# Nanobody mutations against a Citrobacter DUF2913 family protein

Target, a DUF2913 family protein from Citrobacter: MTMQNDYFKFTHTIEILRNNGWQNFLLTPEKWRNLHDKIKVRKGNFIFMDDTRLQECFGAQGEIVKPFCIRVYGDVEFAKLTFIKHHLPVEFVKDISNEFHHFQFLTDK

Starting nanobody, numbered sequentially along the chain: DVQLVESGGGLVQPGGSLRLSCAASESISSKSPLAWYRQGPGEQRELVAVIFSNGRINYADSVKGRFTISRDNAKNMVYLLMSNLRPEDTAVYYCNRNVFAPWGQGTQVTVSS

Predicted starting complex, target first:
């Protein structure tokens, strides 16, 4: 096994979820700020990420260099287990004010 | 949003070579990683290669030593040079700056005698 970097692990995990019926959305900052209103009327499994944060948070070697968050809606336990299985430095926080779970990815140091 | 368009696929014999190209519709940030993915018949899409802003490269184990990714930021191009092709490399190949961005149509590579 070649040591895979965080970028490889992250993208691999996202594709596994997509193949299990998840829809993945990369949002502009405006859409990111306004996200909560749209999700209330939808069924399904969704992952959302701020486009600006994705571009800033992975370094030149694929390591996480800045903490970032994705917002997860749907079968959150399945998503949690999938990220844990791929050994990413992630913490899980439920947003009390809405139905999102926040997956917070930490720096590798 | 930047649109990425793949080209250069085709039919090739085992052991052969192809060079795939990925053209951006607009300037691509030099800080963004760029990657090639592929999806074989009945398979999940997988990351094949990524080139980071400082030129560092990572490959999937299945293609290491046979494929070479490169980028030309001045031309807004990403390339994948595929050598010693095998039937299991048969797939639709996609370039993308991340798995969250919209996928293009891809370019078909078929390795068959």
């Amino acid at each position: 096994m070649t040591m895979q970097n965080d970028y490889f692990k992250f993208t691999h995990t996202i594709e596994i979820l997509r193949n299990n019926g998840w829809q993945n959305f990369l949002l502009t900052p405006e859409k990111w700020r306004n996200l909560h209103d749209k999700i209330k009327v939808r069924k399904g499994n969704f992952i959302f990420m701020d486009d600006t944060r994705l571009q800033e948070c992975f370094g030149a070697q694929g390591e996480i260099v800045k903490p970032f968050c994705i917002r997860v809606y749907g079968d959150v336990e399945f998503a949690k287990l999938t990220f844990i299985k791929h050994h990413l430095p992630v913490e899980f926080v439920k947003d009390i004010s809405n139905e999102f779970h926040h997956f917070q990815f930490l720096t590798d140091k | 949003d930047v649109q990425l368009v793949e080209s250069g696929g085709g039919l090739v014999q085992p052991g052969g070579s192809l060079r795939l190209s990925c053209a951006a519709s607009e300037s691509i940030s030099s800080k963004s990683p760029l990657a090639w993915y592929r999806q074989g018949p009945g398979e999940q899409r997988e990351l094949v290669a990524v080139i980071f802003s400082n030129g560092r490269i990572n490959y999937a184990d299945s293609v290491k030593g046979r494929f070479t990714i490169s980028r030309d930021n001045a031309k807004n191009m990403v390339y994948l040079l595929m050598s010693n092709l095998r039937p299991e490399d048969t797939a639709v190949y996609y370039c993308n700056r991340n798995v969250f961005a919209p996928w293009g149509q891809g370019t078909q590579v078929t390795v068959s005698s």

All structures and binding outcomes here were computed, and none was tested experimentally.

## Trial 1: R56N

The binder's Arg56, in CDR2, only grazed target Ala60 and Gln61. Replacing it with asparagine was expected to enhance affinity. Asn56 packed against Ala60, while framework Gln44 gained hydrogen bonds to target His12 and contact with Glu15. A shorter, neutral side chain probably fitted this target loop more easily. The variant became the current lead.

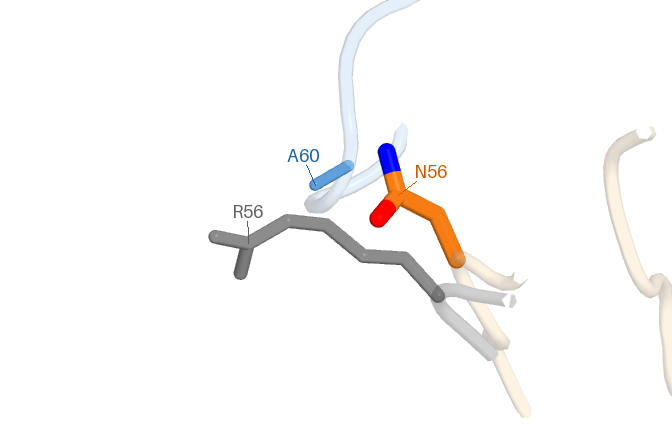
R56N near target Ala60, with the old side chain gray, the new one orange and the target blue. Each close-up shows one of several predicted models, with close polar atoms joined by dashes; only those that persist from model to model count as bonds in the text.

## Trial 2: S32N + N56S + N58F + F100G

Binder Ser32 hydrogen-bonded to target Gln55, Asn56 touched Ala60, and Asn58 touched Phe8. In CDR3, Phe100 lay against target Phe10, Ile14, Asn24, Leu26, Ile47 and Met49. Predicted binding was reduced. Phe58 found target Tyr7 and Ala60 through Gly62, but Gly100 largely vacated the hydrophobic patch, and binder Asn32 and Gln44 lacked the earlier hydrogen bonds to Gln55 and His12. These losses may have outweighed the new packing.

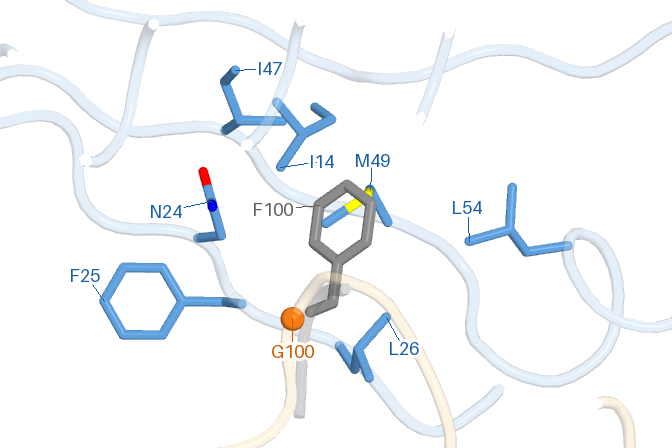
F100G beside target Ile14, Leu26, Ile47 and Met49.

## Trial 3: S32T + N98S

The lead's Ser32 bonded to target Gln55, and its Asn98 rested on Leu54. The pair of mutations was expected to reduce affinity sharply. Thr32 scarcely reached Gln55, and Ser98 only brushed target Tyr7. Both changes were chemically modest, yet together they seemed to loosen the hold on the helix bearing Leu54 and Gln55.

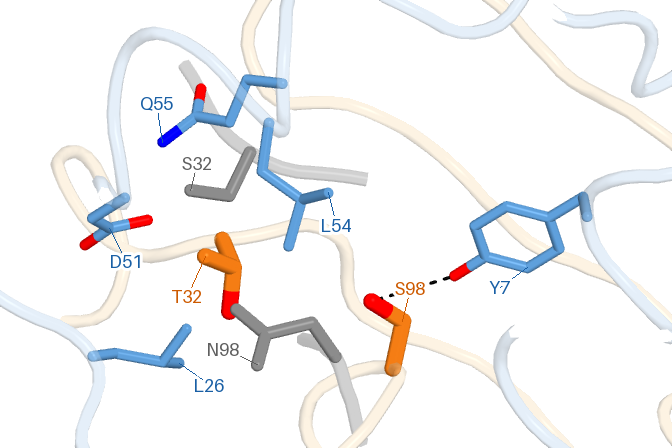
S32T and N98S near target Tyr7, Leu54 and Gln55.

## Trial 4: K31S + N56R + I57T + N58Q

Binder Lys31 skimmed target Gln55, Ile57 had no consistent partner, and Asn56 and Asn58 met Ala60 and Phe8, respectively. Predicted binding fell steeply, and the complex could not be modelled reliably. Restoring Arg56 undid the earlier gain and plausibly contributed.

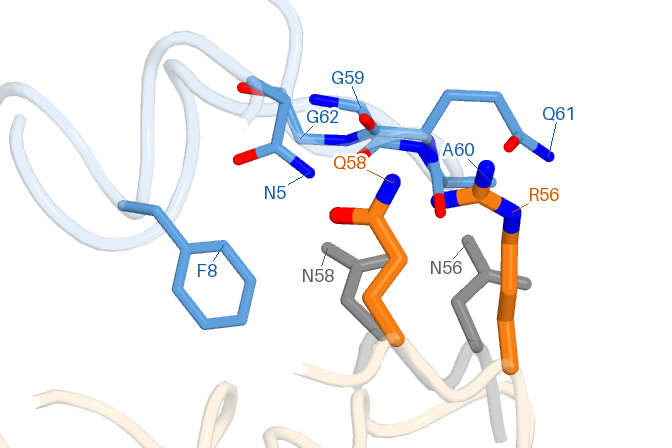
N56R and N58Q near target Phe8, Ala60 and Gln61.

## Trial 5: V50W + F52W + N56F + F100Q

Binder Val50 and Phe52 both leaned on target Tyr7, Asn56 met Ala60, and Phe100 covered the hydrophobic patch. A large loss of affinity was predicted, with no dependable binding arrangement. The tryptophans may have crowded Tyr7, though the other mutations could also have been responsible.

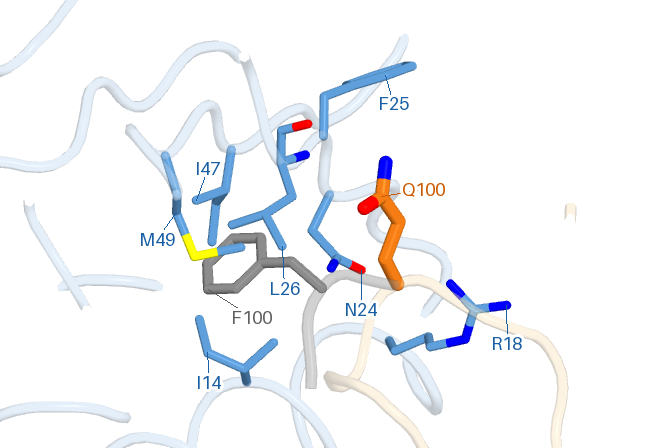
F100Q beside target Ile14, Asn24, Leu26 and Met49.

## Trial 6: N58G + F100D

The lead's Asn58 contacted target Phe8, and Phe100 contacted the patch around Leu26. Predicted binding was greatly reduced, leaving the nanobody's placement uncertain. Burying aspartate among hydrophobic residues would be costly, and glycine offered no side chain to Phe8.

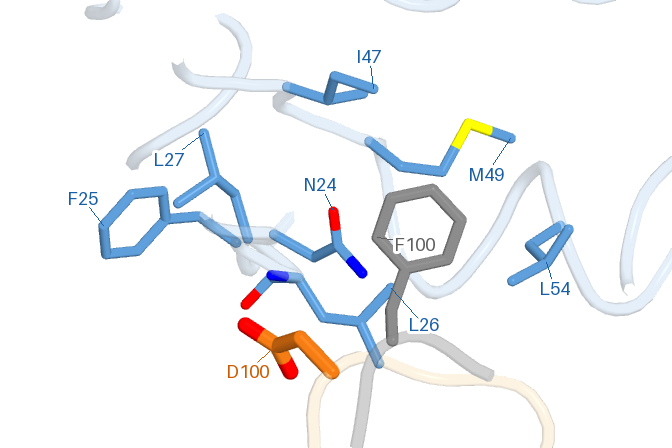
F100D beside target Leu26, Ile47 and Met49.

## Trial 7: S32N + F100R

These mutations replaced the binder's hydrogen-bond partner for target Gln55 and its ring against Ile14, Leu26 and Met49. They were expected to reduce affinity severely. No trustworthy complex emerged. Like aspartate, arginine probably suited the nonpolar patch poorly, although it was not tested alone.

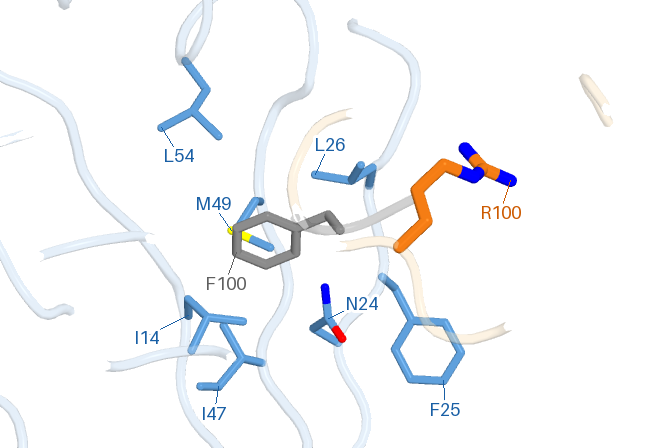
F100R beside target Ile14, Leu26, Ile47 and Met49.

## Trial 8: P33I + N54R

Binder Pro33, in CDR1, made only glancing contact with target Tyr7, and Asn54 had no stable partner. Predicted binding improved greatly, and both mutations entered the current lead.

Ile33 packed on target Tyr7 and Gln55, whereas Arg54 remained unengaged. Binder Phe52 reached target Phe58, Ser53 bonded to the Gln55 backbone, and Asn58 traded Phe8 packing for hydrogen bonds to Asn5 and the Ala60 backbone. Isoleucine's branched hydrocarbon plausibly filled space beside Tyr7, but its effect was not separated from that of Arg54.

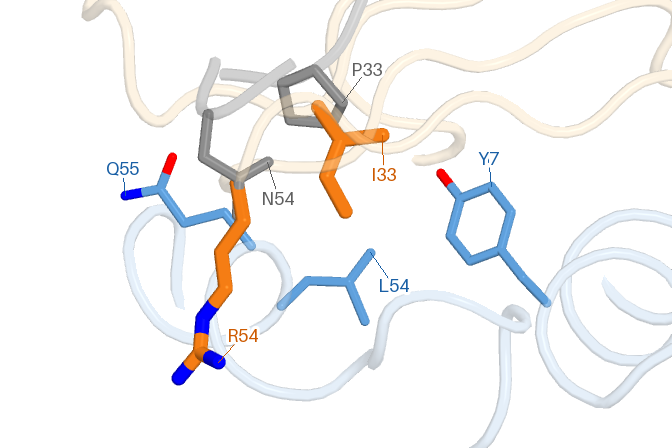
P33I and N54R with target Tyr7, Leu54 and Gln55.

## Trial 9: S53A + Y59M + R97S + N98S

In the new lead, Ser53 bonded to the target's Gln55 backbone and the Tyr59 backbone to Gln4. Binder Arg97 formed a salt bridge with Asp51, and Asn98 now touched Leu26. Expected affinity dropped heavily, and no convincing complex was obtained. Removing the Ser53 hydroxyl and Arg97 charge likely stripped away useful polar anchors.

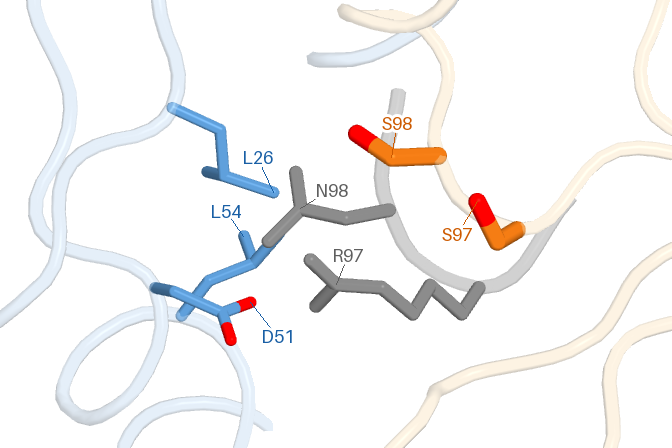
R97S and N98S near target Leu26, Asp51 and Leu54.

## Trial 10: K31I + F52H + N58Q + R97G

Binder Lys31 grazed target Gln55, Phe52 packed on Tyr7, Phe58 and Gly62, Asn58 bonded to Asn5 and Ala60, and Arg97 paired with Asp51. Predicted binding was much reduced, with the docking unresolved. The missing salt bridge and the more polar ring at 52 were both plausible causes.

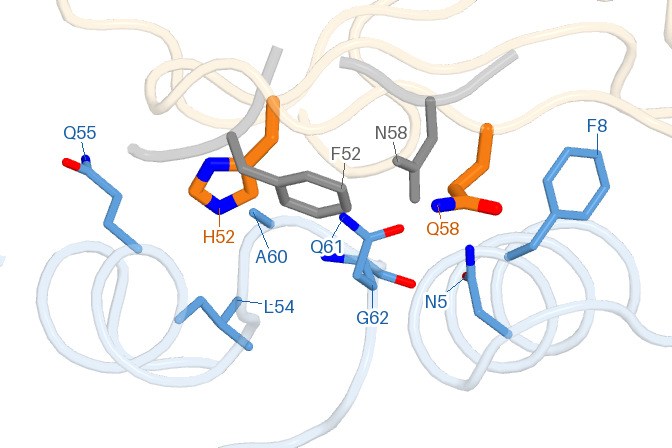
F52H and N58Q near target Asn5, Phe8, Ala60 and Gly62.

## Trial 11: K31S + S32N + L34M + N58Q

The lead's Lys31 and Ser32 lightly touched target Gln55, Leu34 had no regular contact, and Asn58 bonded to Asn5 and Ala60. This set was expected to reduce affinity substantially. Asn32 gained hydrogen bonds to target Gln55 and Phe58, and Gln58 shifted to Phe8 and Gln61. However, binder Phe52 left Tyr7 and Phe58, and Ser53 lost its backbone partner. The new bonds apparently did not compensate for the rearranged CDR2.

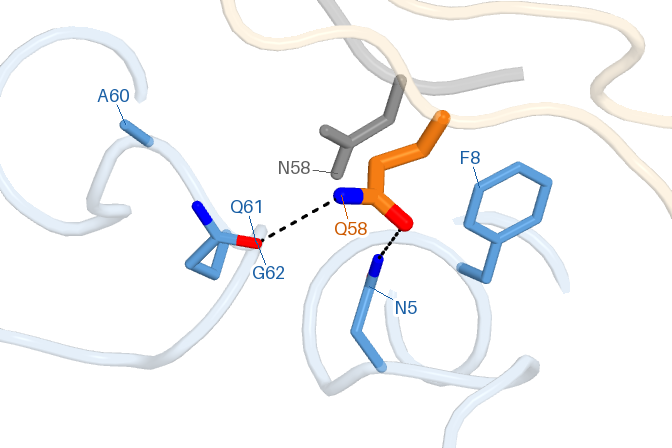
N58Q among target Asn5, Phe8, Ala60 and Gln61.

## Trial 12: I33W + F52T + N58W + Y59S

Binder Ile33 and Phe52 shared target Tyr7, while Asn58 and the Tyr59 backbone bonded to Asn5 and Gln4, respectively. The predicted loss in binding was large, and the model gave no reliable placement. Adding bulky tryptophans while removing the Phe52 ring probably spoiled the fit around Tyr7.

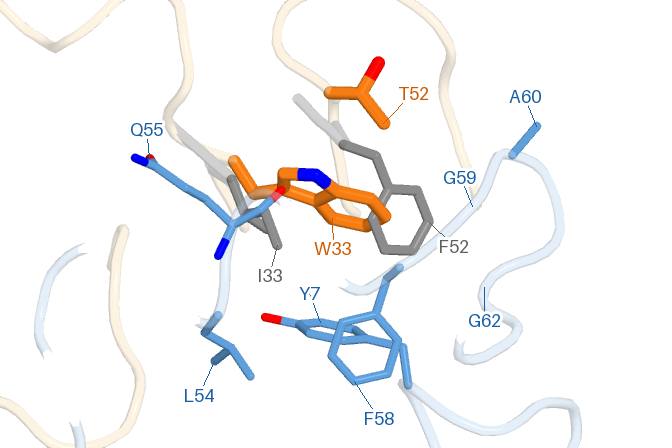
I33W and F52T near target Tyr7, Gln55 and Phe58.

## Trial 13: N56R

The lead's Asn56 packed against target Ala60. On its own, the return to arginine was expected to reduce affinity strongly. Arg56 hardly met Ala60, binder Ser53 lost its bond to Gln55, and framework Asp61 lost target Gln4. Together with the first trial, this suggested that a long, charged residue here unsettled the surrounding interface.

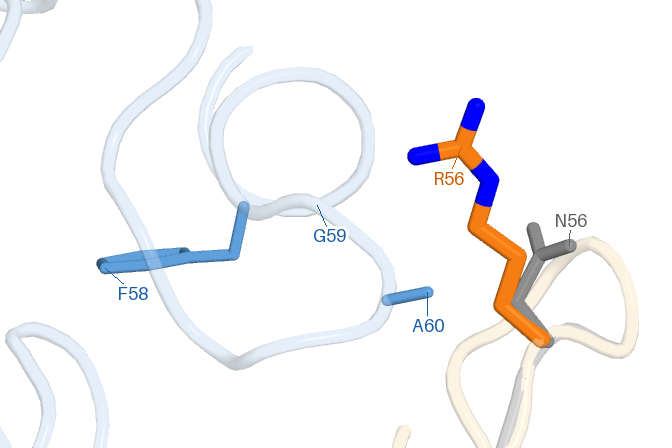
N56R beside target Phe58, Gly59 and Ala60.

## Trial 14: S32Q + F52E + V99I + A101Y

Binder Ser32 and Ala101 just reached target Gln55 and Leu26, respectively. Phe52 lay on Tyr7, Phe58 and Gly62, and Val99 on Thr11 and Ile14. Predicted binding was far weaker, without a credible complex. Placing glutamate against aromatic residues was one likely liability.

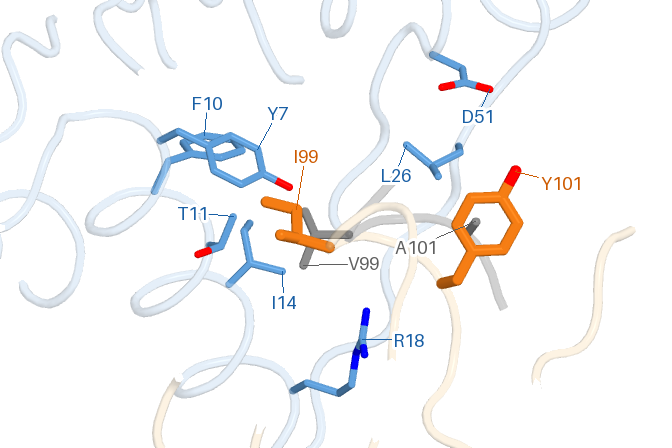
V99I and A101Y near target Thr11, Ile14 and Leu26.

## Trial 15: S32P

The binder's Ser32 had only marginal contact with target Gln55. Proline cut the expected affinity sharply. Although Pro32 packed on Gln55, binder Ile33 and Ser53 both lost that residue. Proline's restricted backbone may have displaced neighbours that mattered more than the contact it added.

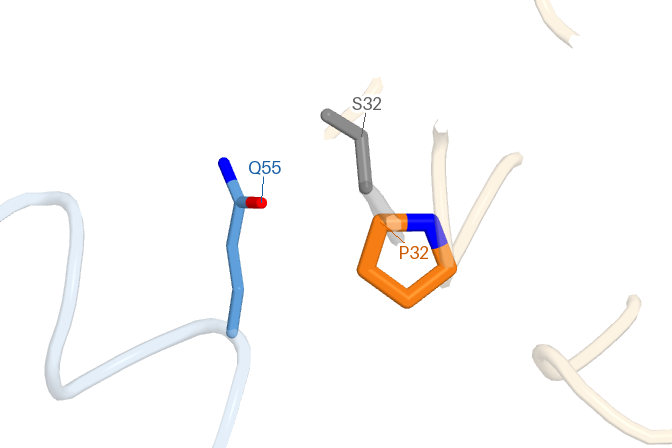
S32P beside target Gln55.

## Trial 16: L34M + N56S + F100G + A101R

Binder Leu34 had no lasting contact, Asn56 met target Ala60, Phe100 filled the hydrophobic patch, and Ala101 grazed Leu26. Predicted binding was improved, and all four mutations passed into the current lead.

Met34 stayed unengaged, Ser56 kept Ala60, and Gly100 gave up most of the ring's contacts. Arg101 hydrogen-bonded to target Gln23 and packed along Asn24 and Phe25, while binder Asn98 gained bonds to Asp51 and Gln55. Glycine may have let CDR3 settle against the target strand. N56S and F100G had also appeared in the second trial, so their value probably depended on context.

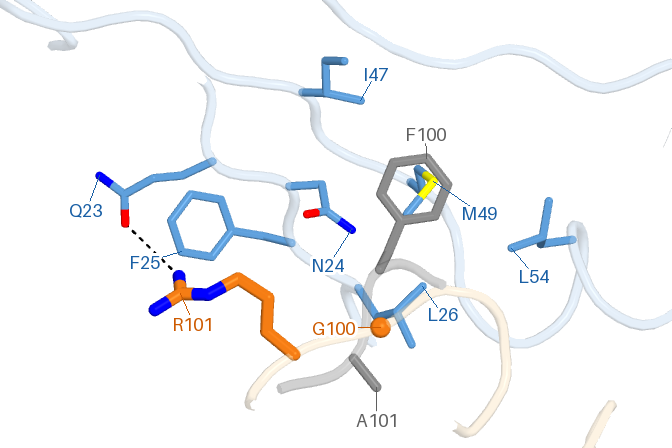
F100G and A101R beside target Gln23, Asn24, Phe25 and Leu26.

## Trial 17: V50G + R101N

The lead's Val50 supported target Tyr7, and Arg101 engaged Gln23 through Phe25. Shortening both was expected to reduce affinity markedly. Gly50 had no steady partner, and Asn101 only skimmed target Arg18 and Leu26. The nanobody shifted, breaking the bonds from its Gln44 to target His12. The longer side chains had likely helped hold its orientation.

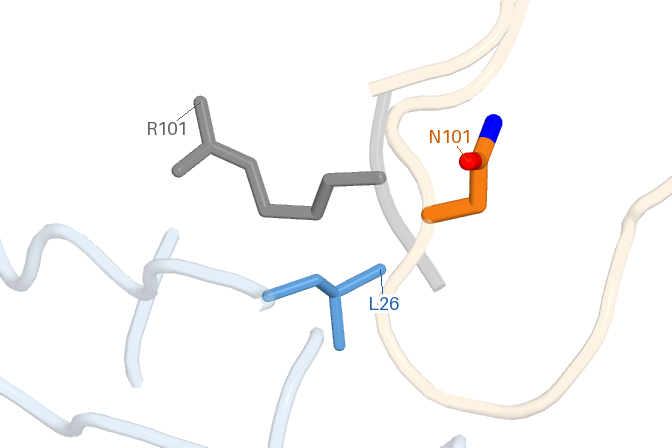
R101N near target Leu26.

## Trial 18: N98V + V99F

Binder Asn98 touched target Leu26 and bonded to Asp51 and Gln55. Val99 nestled among Tyr7, Phe10, Ile14 and Leu54, with its backbone bonded to Asn24. Predicted binding deteriorated greatly, and no well-defined complex remained. Valine could not reproduce the amide's hydrogen bonds, and phenylalanine may have overfilled the pocket.

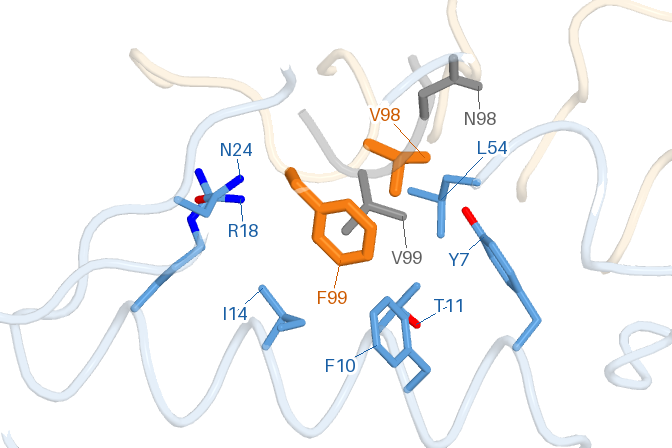
N98V and V99F near target Tyr7, Phe10, Ile14 and Leu54.

## Trial 19: S56T + G100Y

Binder Ser56 rested on target Ala60, and Gly100 lightly contacted Asn24 and Leu26. A large reduction in affinity was predicted. Thr56 retained Ala60 and Tyr100 packed on Leu26, but binder Val99 lost Tyr7 and Arg101 lost its Gln23 bond. A ring at 100 seemed to conflict with the new CDR3 arrangement, though Thr56 could have contributed.

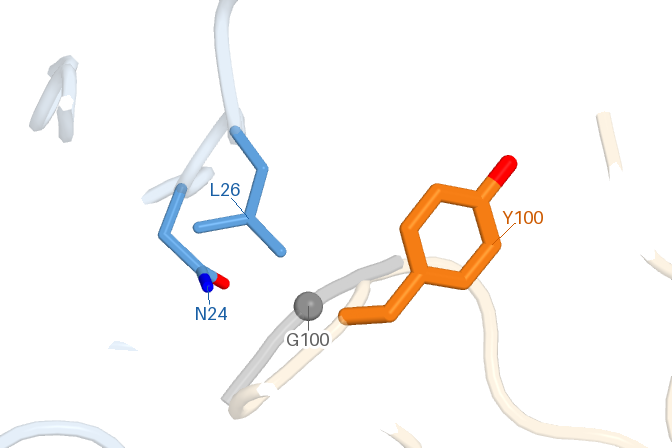
G100Y beside target Asn24 and Leu26.

## The final design

The best design came from trial 16 and carried P33I + L34M + N54R + R56S + F100G + A101R relative to the start. Its interface was modelled with confidence, and its predicted binding was greatly improved.

Final sequence: DVQLVESGGGLVQPGGSLRLSCAASESISSKSIMAWYRQGPGEQRELVAVIFSRGSINYADSVKGRFTISRDNAKNMVYLLMSNLRPEDTAVYYCNRNVGRPWGQGTQVTVSS

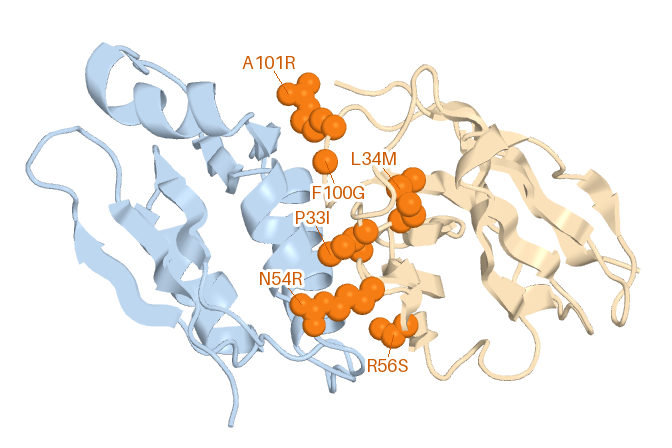
The final complex, with the target pale blue, the binder pale orange and the changed side chains as orange spheres.

## What the predictions favored

The predictions favored hydrophobic packing around target Tyr7, supplied by binder Ile33, Leu47, Val50, Phe52 and a compact Val99. Polar anchors surrounded this core: binder Ser53 to the target's Gln55 backbone, Asn58 to Asn5 and the Ala60 loop, Arg97 to Asp51, and Asn98 to Asp51 and Gln55. Framework Gln44, Arg45 and Asp61 added bonds to target His12, Glu15 and Gln4, respectively.

Binder position 56 suited a small, neutral polar residue. CDR3 worked with Phe100 on the hydrophobic patch, but the best design paired Gly100 with a long Arg101 reaching target Gln23.

The clearest mutations to avoid were arginine at 56 and proline at 32, each tested alone. Combined mutations gave less specific warnings against charge at 52 or 100, oversized rings around target Tyr7, and removal of the polar anchors.